# Mutating a minibinder against a bacterial cyclic nucleotide-binding protein

The binder covers a largely helical, hydrophobic surface toward the C-terminal end of a bacterial cyclic nucleotide-binding domain-containing protein, laying two helices of its own against it. All structures and binding outcomes here come from computation, not experiment.

Target: MIDLLDVPLFRGLDPATARAVAAVFARRTLEPMECLFHQGDQGDSLVVVLDGLLELVQDDSGEDVHLADVGPGRVLGLVSLVDPGPRTATLRALDDAEVAVLDQPTFRKLWDAQGDAAARLHFQLALASIHELRSGHRKLLELLYEPLRDRMPPSDADVAKVQARVYQAGFFR

Starting binder: MKKSKKETRKEIKKGIKIALRLTKEIRKIRKEVLRALKNGEKLDFKKVYKKIDKIEEIDFKILKMLRRIKK

This is the structural model for those sequences.
Amino acid sequence: MIDLLDVPLFRGLDPATARAVAAVFARRTLEPMECLFHQGDQGDSLVVVLDGLLELVQDDSGEDVHLADVGPGRVLGLVSLVDPGPRTATLRALDDAEVAVLDQPTFRKLWDAQGDAAARLHFQLALASIHELRSGHRKLLELLYEPLRDRMPPSDADVAKVQARVYQAGFFR
Amino acid sequence: MKKSKKETRKEIKKGIKIALRLTKEIRKIRKEVLRALKNGEKLDFKKVYKKIDKIEEIDFKILKMLRRIKK
């Protein structure tokens, strides 16, 4: 379990601002195999995983494709706050899980009442997302160089770690 | 469905070339965001998120190529 205030999303906010922003997230628990949202659902919210393990699954022409395991500290659906549209995958709990959700109407209320706080959140979201993208991208480069050195191909576990890292940037609708 | 070692190395080198170019794009985006923050300027966050989304898409395609090489 991770405290919502400890996720990278709040890095760089002063404690009072971070608490005010965190207070507008709605907490929700999920049972194993329960879906928070399905592929094709209207995506209008940001999701932060607090506890448990979830998975992203995408239906590809009638066949479910596992995209990534999603654990505590992960942020999903950043694009949905600023550009609502259909979810591109299903988010399903693998075990008992807890998430925090920030929907677009609640985010707008935060902006109207505490404009500076909402602006800081957007900058922190962008910076945190860039940081995570850079981290995953660096790992991808490392994986690309390994076969050129006549080494064994990357293991499934190594590829899965990079895939999860890439989705950690929060741009998967 | 087995590719030659030569074809595999060519695909990997192409992936590296693309990934190195994307490293520069990530740095540019970060610089843009930090400059806006430093100068108190408004930032078009939708444009920033779209750029990041495009980079993630390309990285994912490169990951798919690595999966095929795994056999």

Below, residues numbered up to 71 belong to the binder, and higher numbers to the target. Each candidate is made from, and compared with, the best design so far, called the working design.

## E56Q

Binder Glu56, on the second helix, only grazes target Leu133, Val166 and Phe172 and their neighbours. The candidate is predicted to bind more tightly and becomes the working design. Gln56 hydrogen-bonds to the Val166 backbone and packs against Phe172. A neutral amide can donate a hydrogen bond where a carboxylate cannot, and is probably easier to bury in this nonpolar patch.

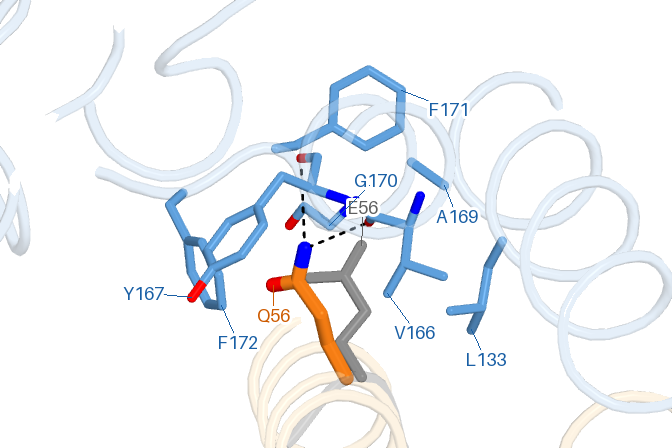
E56Q near Leu133, Val166 and Phe172, with the old side chain gray, the new one orange and target residues blue. These views use one predicted model apiece and draw its polar contacts as dashes; the text counts only contacts that most of the models share.

## K3F/L63A/R67K

Lys3 has no lasting target contact. Leu63 rests against Leu140, Val162, Gln163 and Val166, while Arg67 touches Val159 and hydrogen-bonds to Gln163. The candidate ranks far lower and is dropped. No reliable pose emerges, so any explanation is tentative, but alanine would leave much of the leucine's space empty.

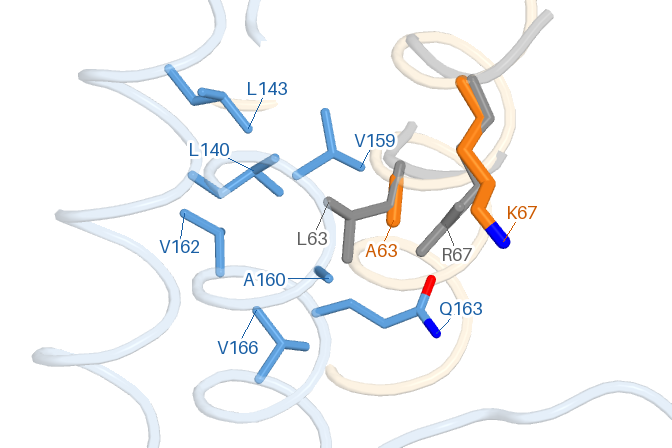
L63A/R67K laid onto the earlier pose, near target Leu140, Val159 and Gln163.

## K6A/R27D/F60I

Lys6 and Arg27 make no consistent target contact, and Phe60 lies against Val166 and Tyr167. Predicted binding is stronger, and all three mutations carry forward. Ile60 keeps both partners, while Ala6 and Asp27 show no stable contact in this model. The contacts do not explain the gain, though less positive charge near target Arg134 might contribute.

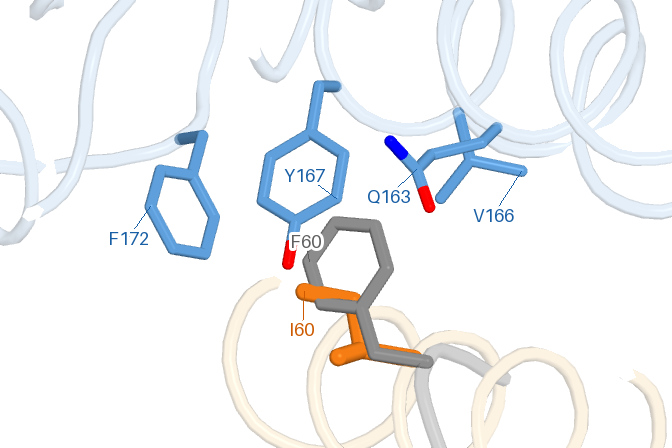
F60I beside target Val166 and Tyr167.

## R9M/L20W/A36M

Along the first helix, Arg9 touches Leu148 near the like-charged Arg151, Leu20 touches Leu141, and Ala36 touches Phe123. Predicted binding is essentially unchanged, so the working design stays. Met9 adds Pro147, Trp20 adds a hydrogen bond to Tyr145, and Met36 stays on Phe123. Packing lost elsewhere may offset these additions.

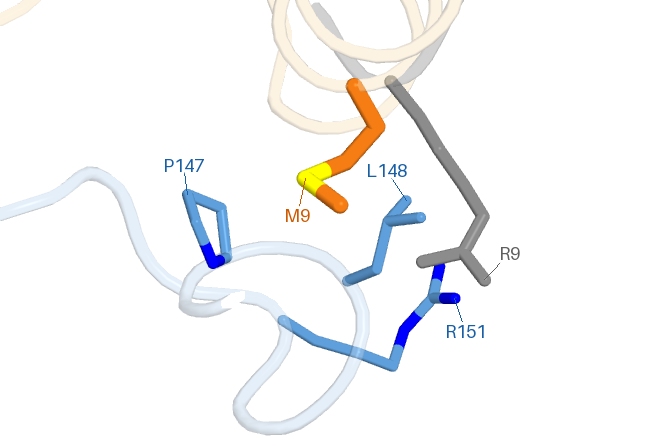
R9M near target Pro147, Leu148 and Arg151.

## D53E/D59E/I60V

Asp53 touches Val79 and forms a salt bridge with Arg173. Asp59 hydrogen-bonds to His137 and meets Leu140, and Ile60 contacts Val166 and Tyr167. The candidate ranks higher and becomes the working design.

Glu53 keeps the salt bridge, Glu59 keeps its partners while also reaching Val166, and Val60 retains Tyr167. Binder Tyr49 gains Val79 and Phe171. The longer acids may fit better, but neither is tested alone here.

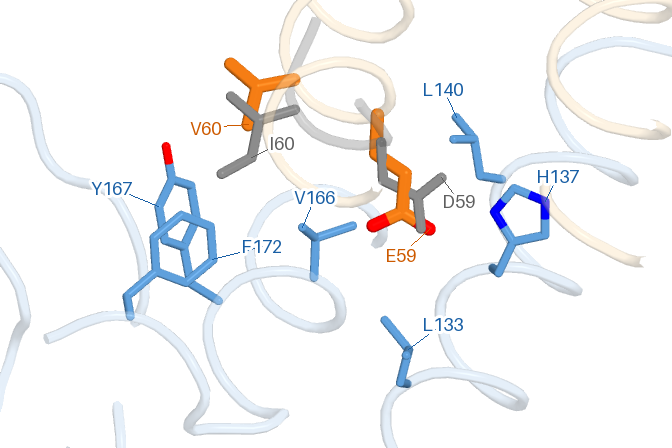
D59E/I60V near target His137, Leu140, Val166 and Tyr167.

## R30V/I62Y/K70Y

Arg30 lies against Ile130 and the like-charged Arg134, Ile62 packs against Leu140 and Leu144, and Lys70 pairs with Asp156. The candidate is predicted to bind more weakly and is set aside. Val30 keeps its partners, but Tyr62 finds no lasting contact, and Tyr70 trades the salt bridge for Pro147, Pro153 and Pro154. Either loss could be responsible.

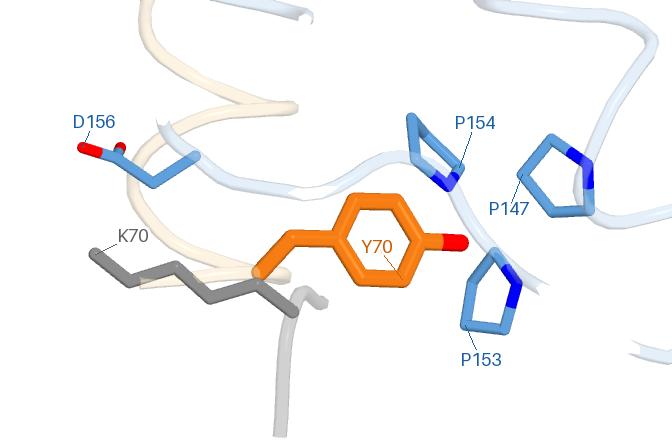
K70Y near target Pro147, Pro153, Pro154 and Asp156.

## I26R/V60T/R67Q

Ile26 sits against Leu133, Arg134 and His137. Val60 touches Tyr167, and Arg67 contacts Val159 and Gln163. Predicted binding is much weaker, and the mutations are discarded. The binder adopts a different pose, with Arg26 against Gly136 and His137 and neither Thr60 nor Gln67 engaged. A long cation plausibly fits badly where isoleucine packed beside Arg134.

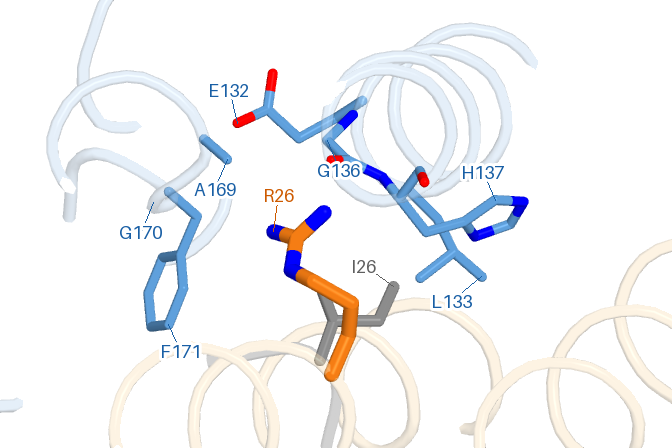
I26R near target Leu133, Gly136 and His137, with the old binder laid onto the new pose.

## I26F/I52Q/Q56E

Ile26, Ile52 and Gln56 all touch Leu133. Ile52 also meets Ile130 and Phe171, and Gln56 bonds to the Val166 backbone. This candidate ranks far lower and is not kept. Phe26 retains its partners and Gln52 adds hydrogen bonds to Ser129 and the Ile130 backbone, but Glu56 loses its backbone bond. Reversing E56Q likely hurts, as may burying a polar group at 52.

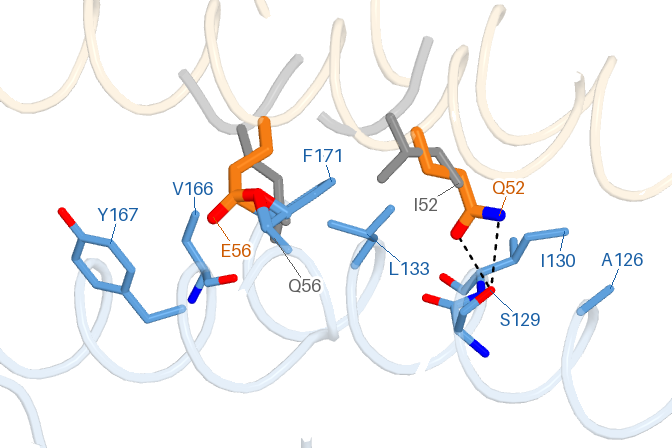
I52Q/Q56E near target Ser129, Ile130, Leu133, Val166 and Phe171.

## I12T/I26V/M65E

Ile12 packs against Leu144, Pro147 and Leu148, Ile26 spans Leu133, Arg134 and His137, and Met65 just brushes Leu144. The candidate is predicted to bind much more weakly, so the working design stands. Thr12 keeps only Leu144, Val26 loses His137, and Glu65 has no stable contact. Thinner hydrophobic packing at several sites is the likely cost.

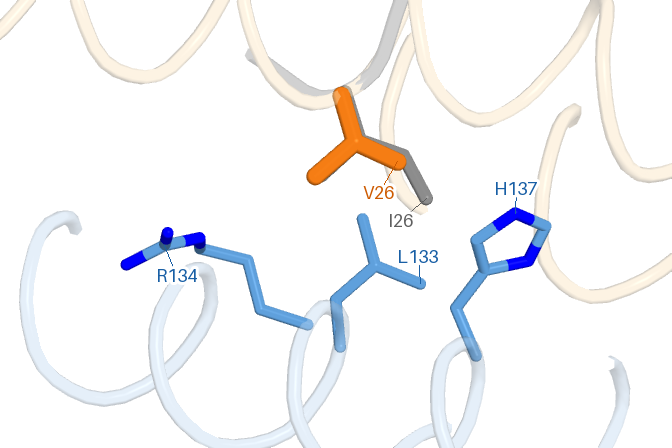
I26V beside target Leu133, Arg134 and His137.

## L20K/E59D/K70R

Leu20 touches Leu141, Glu59 contacts His137, Leu140 and Val166, and Lys70 pairs with Asp156. Predicted binding is weaker, and nothing carries forward. Lys20 adds a hydrogen bond to Tyr145, Asp59 no longer reaches Val166, and Arg70 leaves Asp156 for Pro153 and the Pro154 backbone. Gln56 also loses its backbone bond. The new hydrogen bonds apparently do not repay these losses.

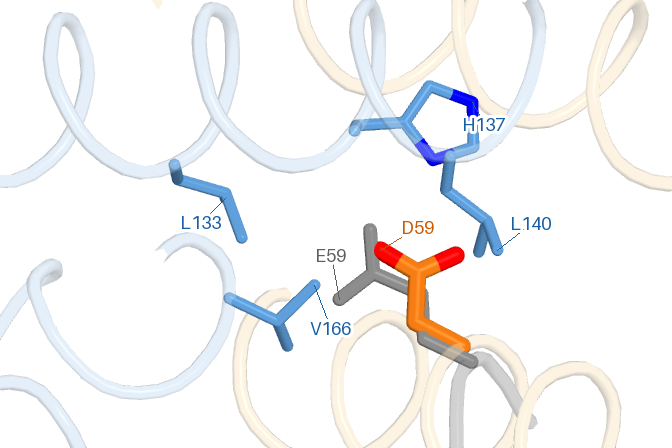
E59D near target His137, Leu140 and Val166.

## L43V

Leu43, in the loop between the binder's helices, touches Phe123. The candidate ranks about level, and leucine stays. Val43 keeps the contact, suggesting that a smaller hydrophobic side chain suffices here.

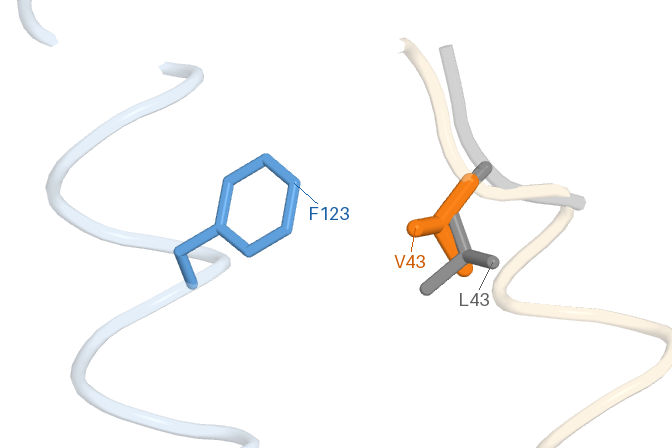
L43V beside target Phe123.

## A36W/Q56I/R67L

Ala36 touches Phe123, Gln56 hydrogen-bonds to the Val166 backbone, and Arg67 hydrogen-bonds to Gln163. The candidate ranks lower and is dropped. Trp36 adds Ala119, Ile56 packs against Leu133, Val166 and Phe171, and Leu67 meets Asp156 and Val159. Neither aliphatic side chain can form the former hydrogen bond, and packing seems a poor substitute.

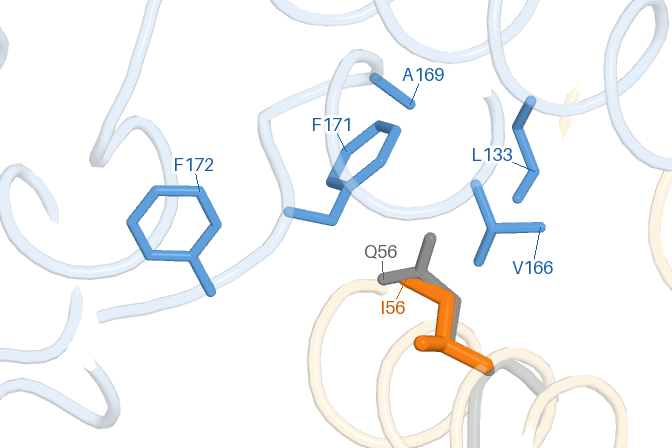
Q56I near target Leu133, Val166 and Phe171.

## L22F

Leu22 rests against His137. Predicted binding hardly moves, and the working design is retained. Phe22 touches the same histidine and gains no other partner, so the ring seems to add little.

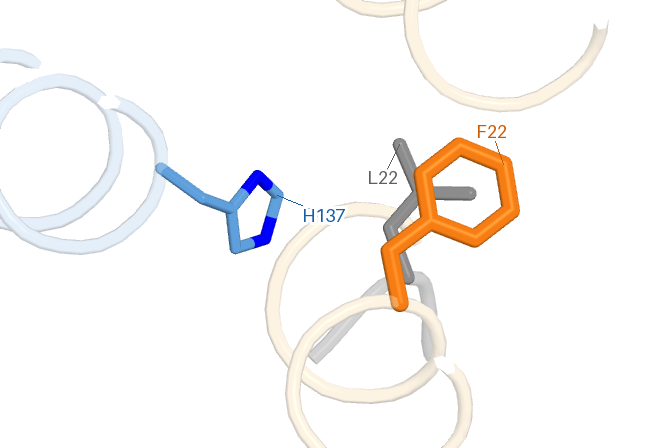
L22F beside target His137.

## Q56K/E59K/R67Q

Gln56, Glu59 and Arg67 hydrogen-bond to the Val166 backbone, His137 and Gln163, respectively. The candidate is predicted to bind far more weakly and is discarded. Gln67 preserves the arginine's contacts, but Lys56 loses its backbone bond, and Lys59 bonds to the Leu133 backbone instead of His137. Two positive charges are probably costly on this largely nonpolar surface.

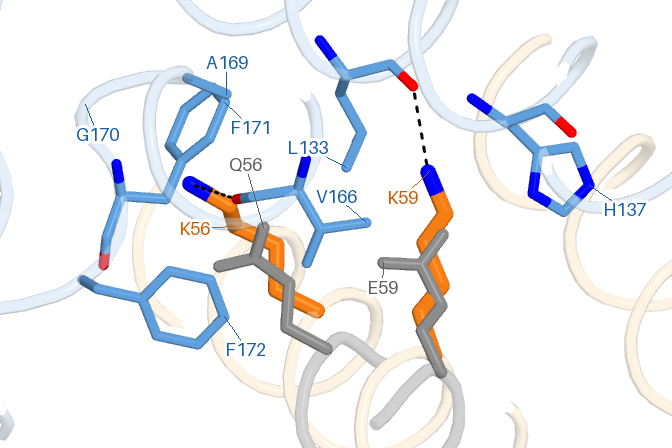
Q56K/E59K near target Leu133, His137, Val166 and Phe171.

## E41Q/E53A/E59G

Glu41, in the loop, skims Phe123. Glu53 pairs with Arg173, and Glu59 bonds to His137 while packing against Leu140 and Val166. Predicted binding is much weaker, so the working design stays. Gln41 remains marginal, Ala53 loses the salt bridge, and Gly59 only grazes Leu140. Removing both polar anchors probably explains the drop, and glycine may also loosen the helix.

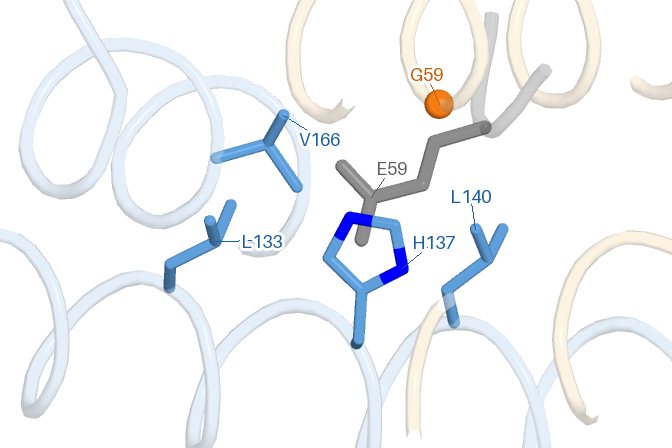
E59G near target His137, Leu140 and Val166.

## V60I

Val60 packs against Tyr167. The candidate ranks about the same, and valine is kept. Ile60 regains Val166 without evident benefit, which suggests that the earlier gain from D53E/D59E/I60V owes more to one or both glutamates.

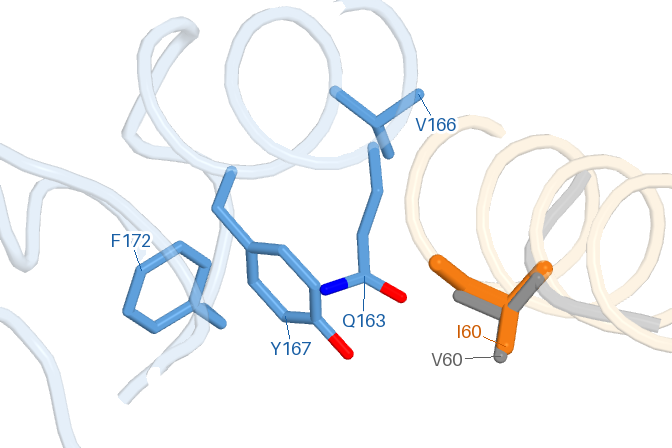
V60I beside target Val166 and Tyr167.

## V33I/A36S/I62T

Val33 contacts Phe123, Leu127 and Ile130, Ala36 touches Phe123, and Ile62 meets Leu140 and Leu144. Predicted binding is weaker, and the candidate is set aside. Ile33 exchanges Phe123 for Ala126, while Ser36 and Thr62 keep their partners. Placing hydroxyls against hydrophobic residues may be the penalty.

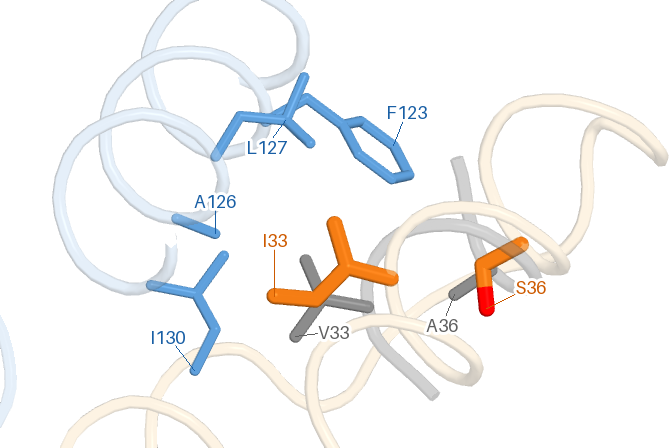
V33I/A36S near target Phe123, Ala126, Leu127 and Ile130.

## The final design and what the target wants

The best design is the one reached with D53E/D59E/I60V, which differs from the start by K6A/R27D/D53E/E56Q/D59E/F60V. It is predicted to bind much more tightly than the starting binder, with a confidently modelled interface. In its final model, Asp27 also forms a salt bridge with target Arg134.

Final binder: MKKSKAETRKEIKKGIKIALRLTKEIDKIRKEVLRALKNGEKLDFKKVYKKIEKIQEIEVKILKMLRRIKK

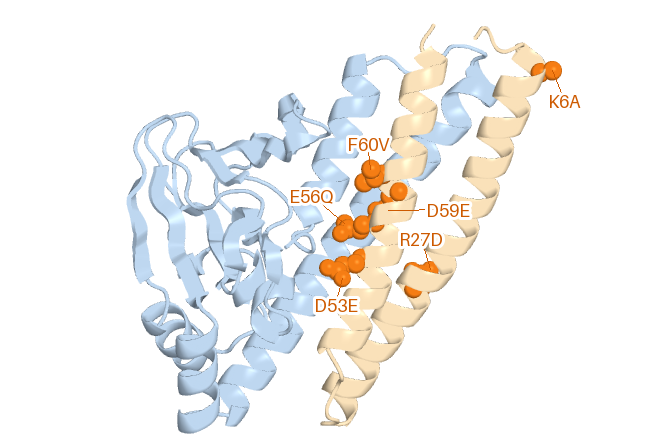
The final complex, with the target pale blue, the binder pale orange and side chains that differ from the start as orange spheres.

The predictions favor continuous hydrophobic packing along the target's helices. On the binder, this means Ile12 against Leu144 and Leu148, Ile26 and Ile52 around Leu133, Val33 by Phe123, and Ile62 and Leu63 around Leu140. Binder Tyr49, never varied, adds broad packing and a hydrogen bond to His122.

Among the polar positions, the best-supported choice is a neutral glutamine at 56, donating to the target's Val166 backbone. The predictions also favor Glu59 at His137, Glu53 at Arg173, Arg67 at Gln163 and Lys70 at Asp156, although these are only varied alongside other mutations. Positions 22, 43 and 60 tolerate the conservative hydrophobic swaps tried.

The predictions argue against charge at 56, replacing Ile26, shrinking or adding polarity to the hydrophobic anchors, and trading established hydrogen bonds or salt bridges for extra bulk.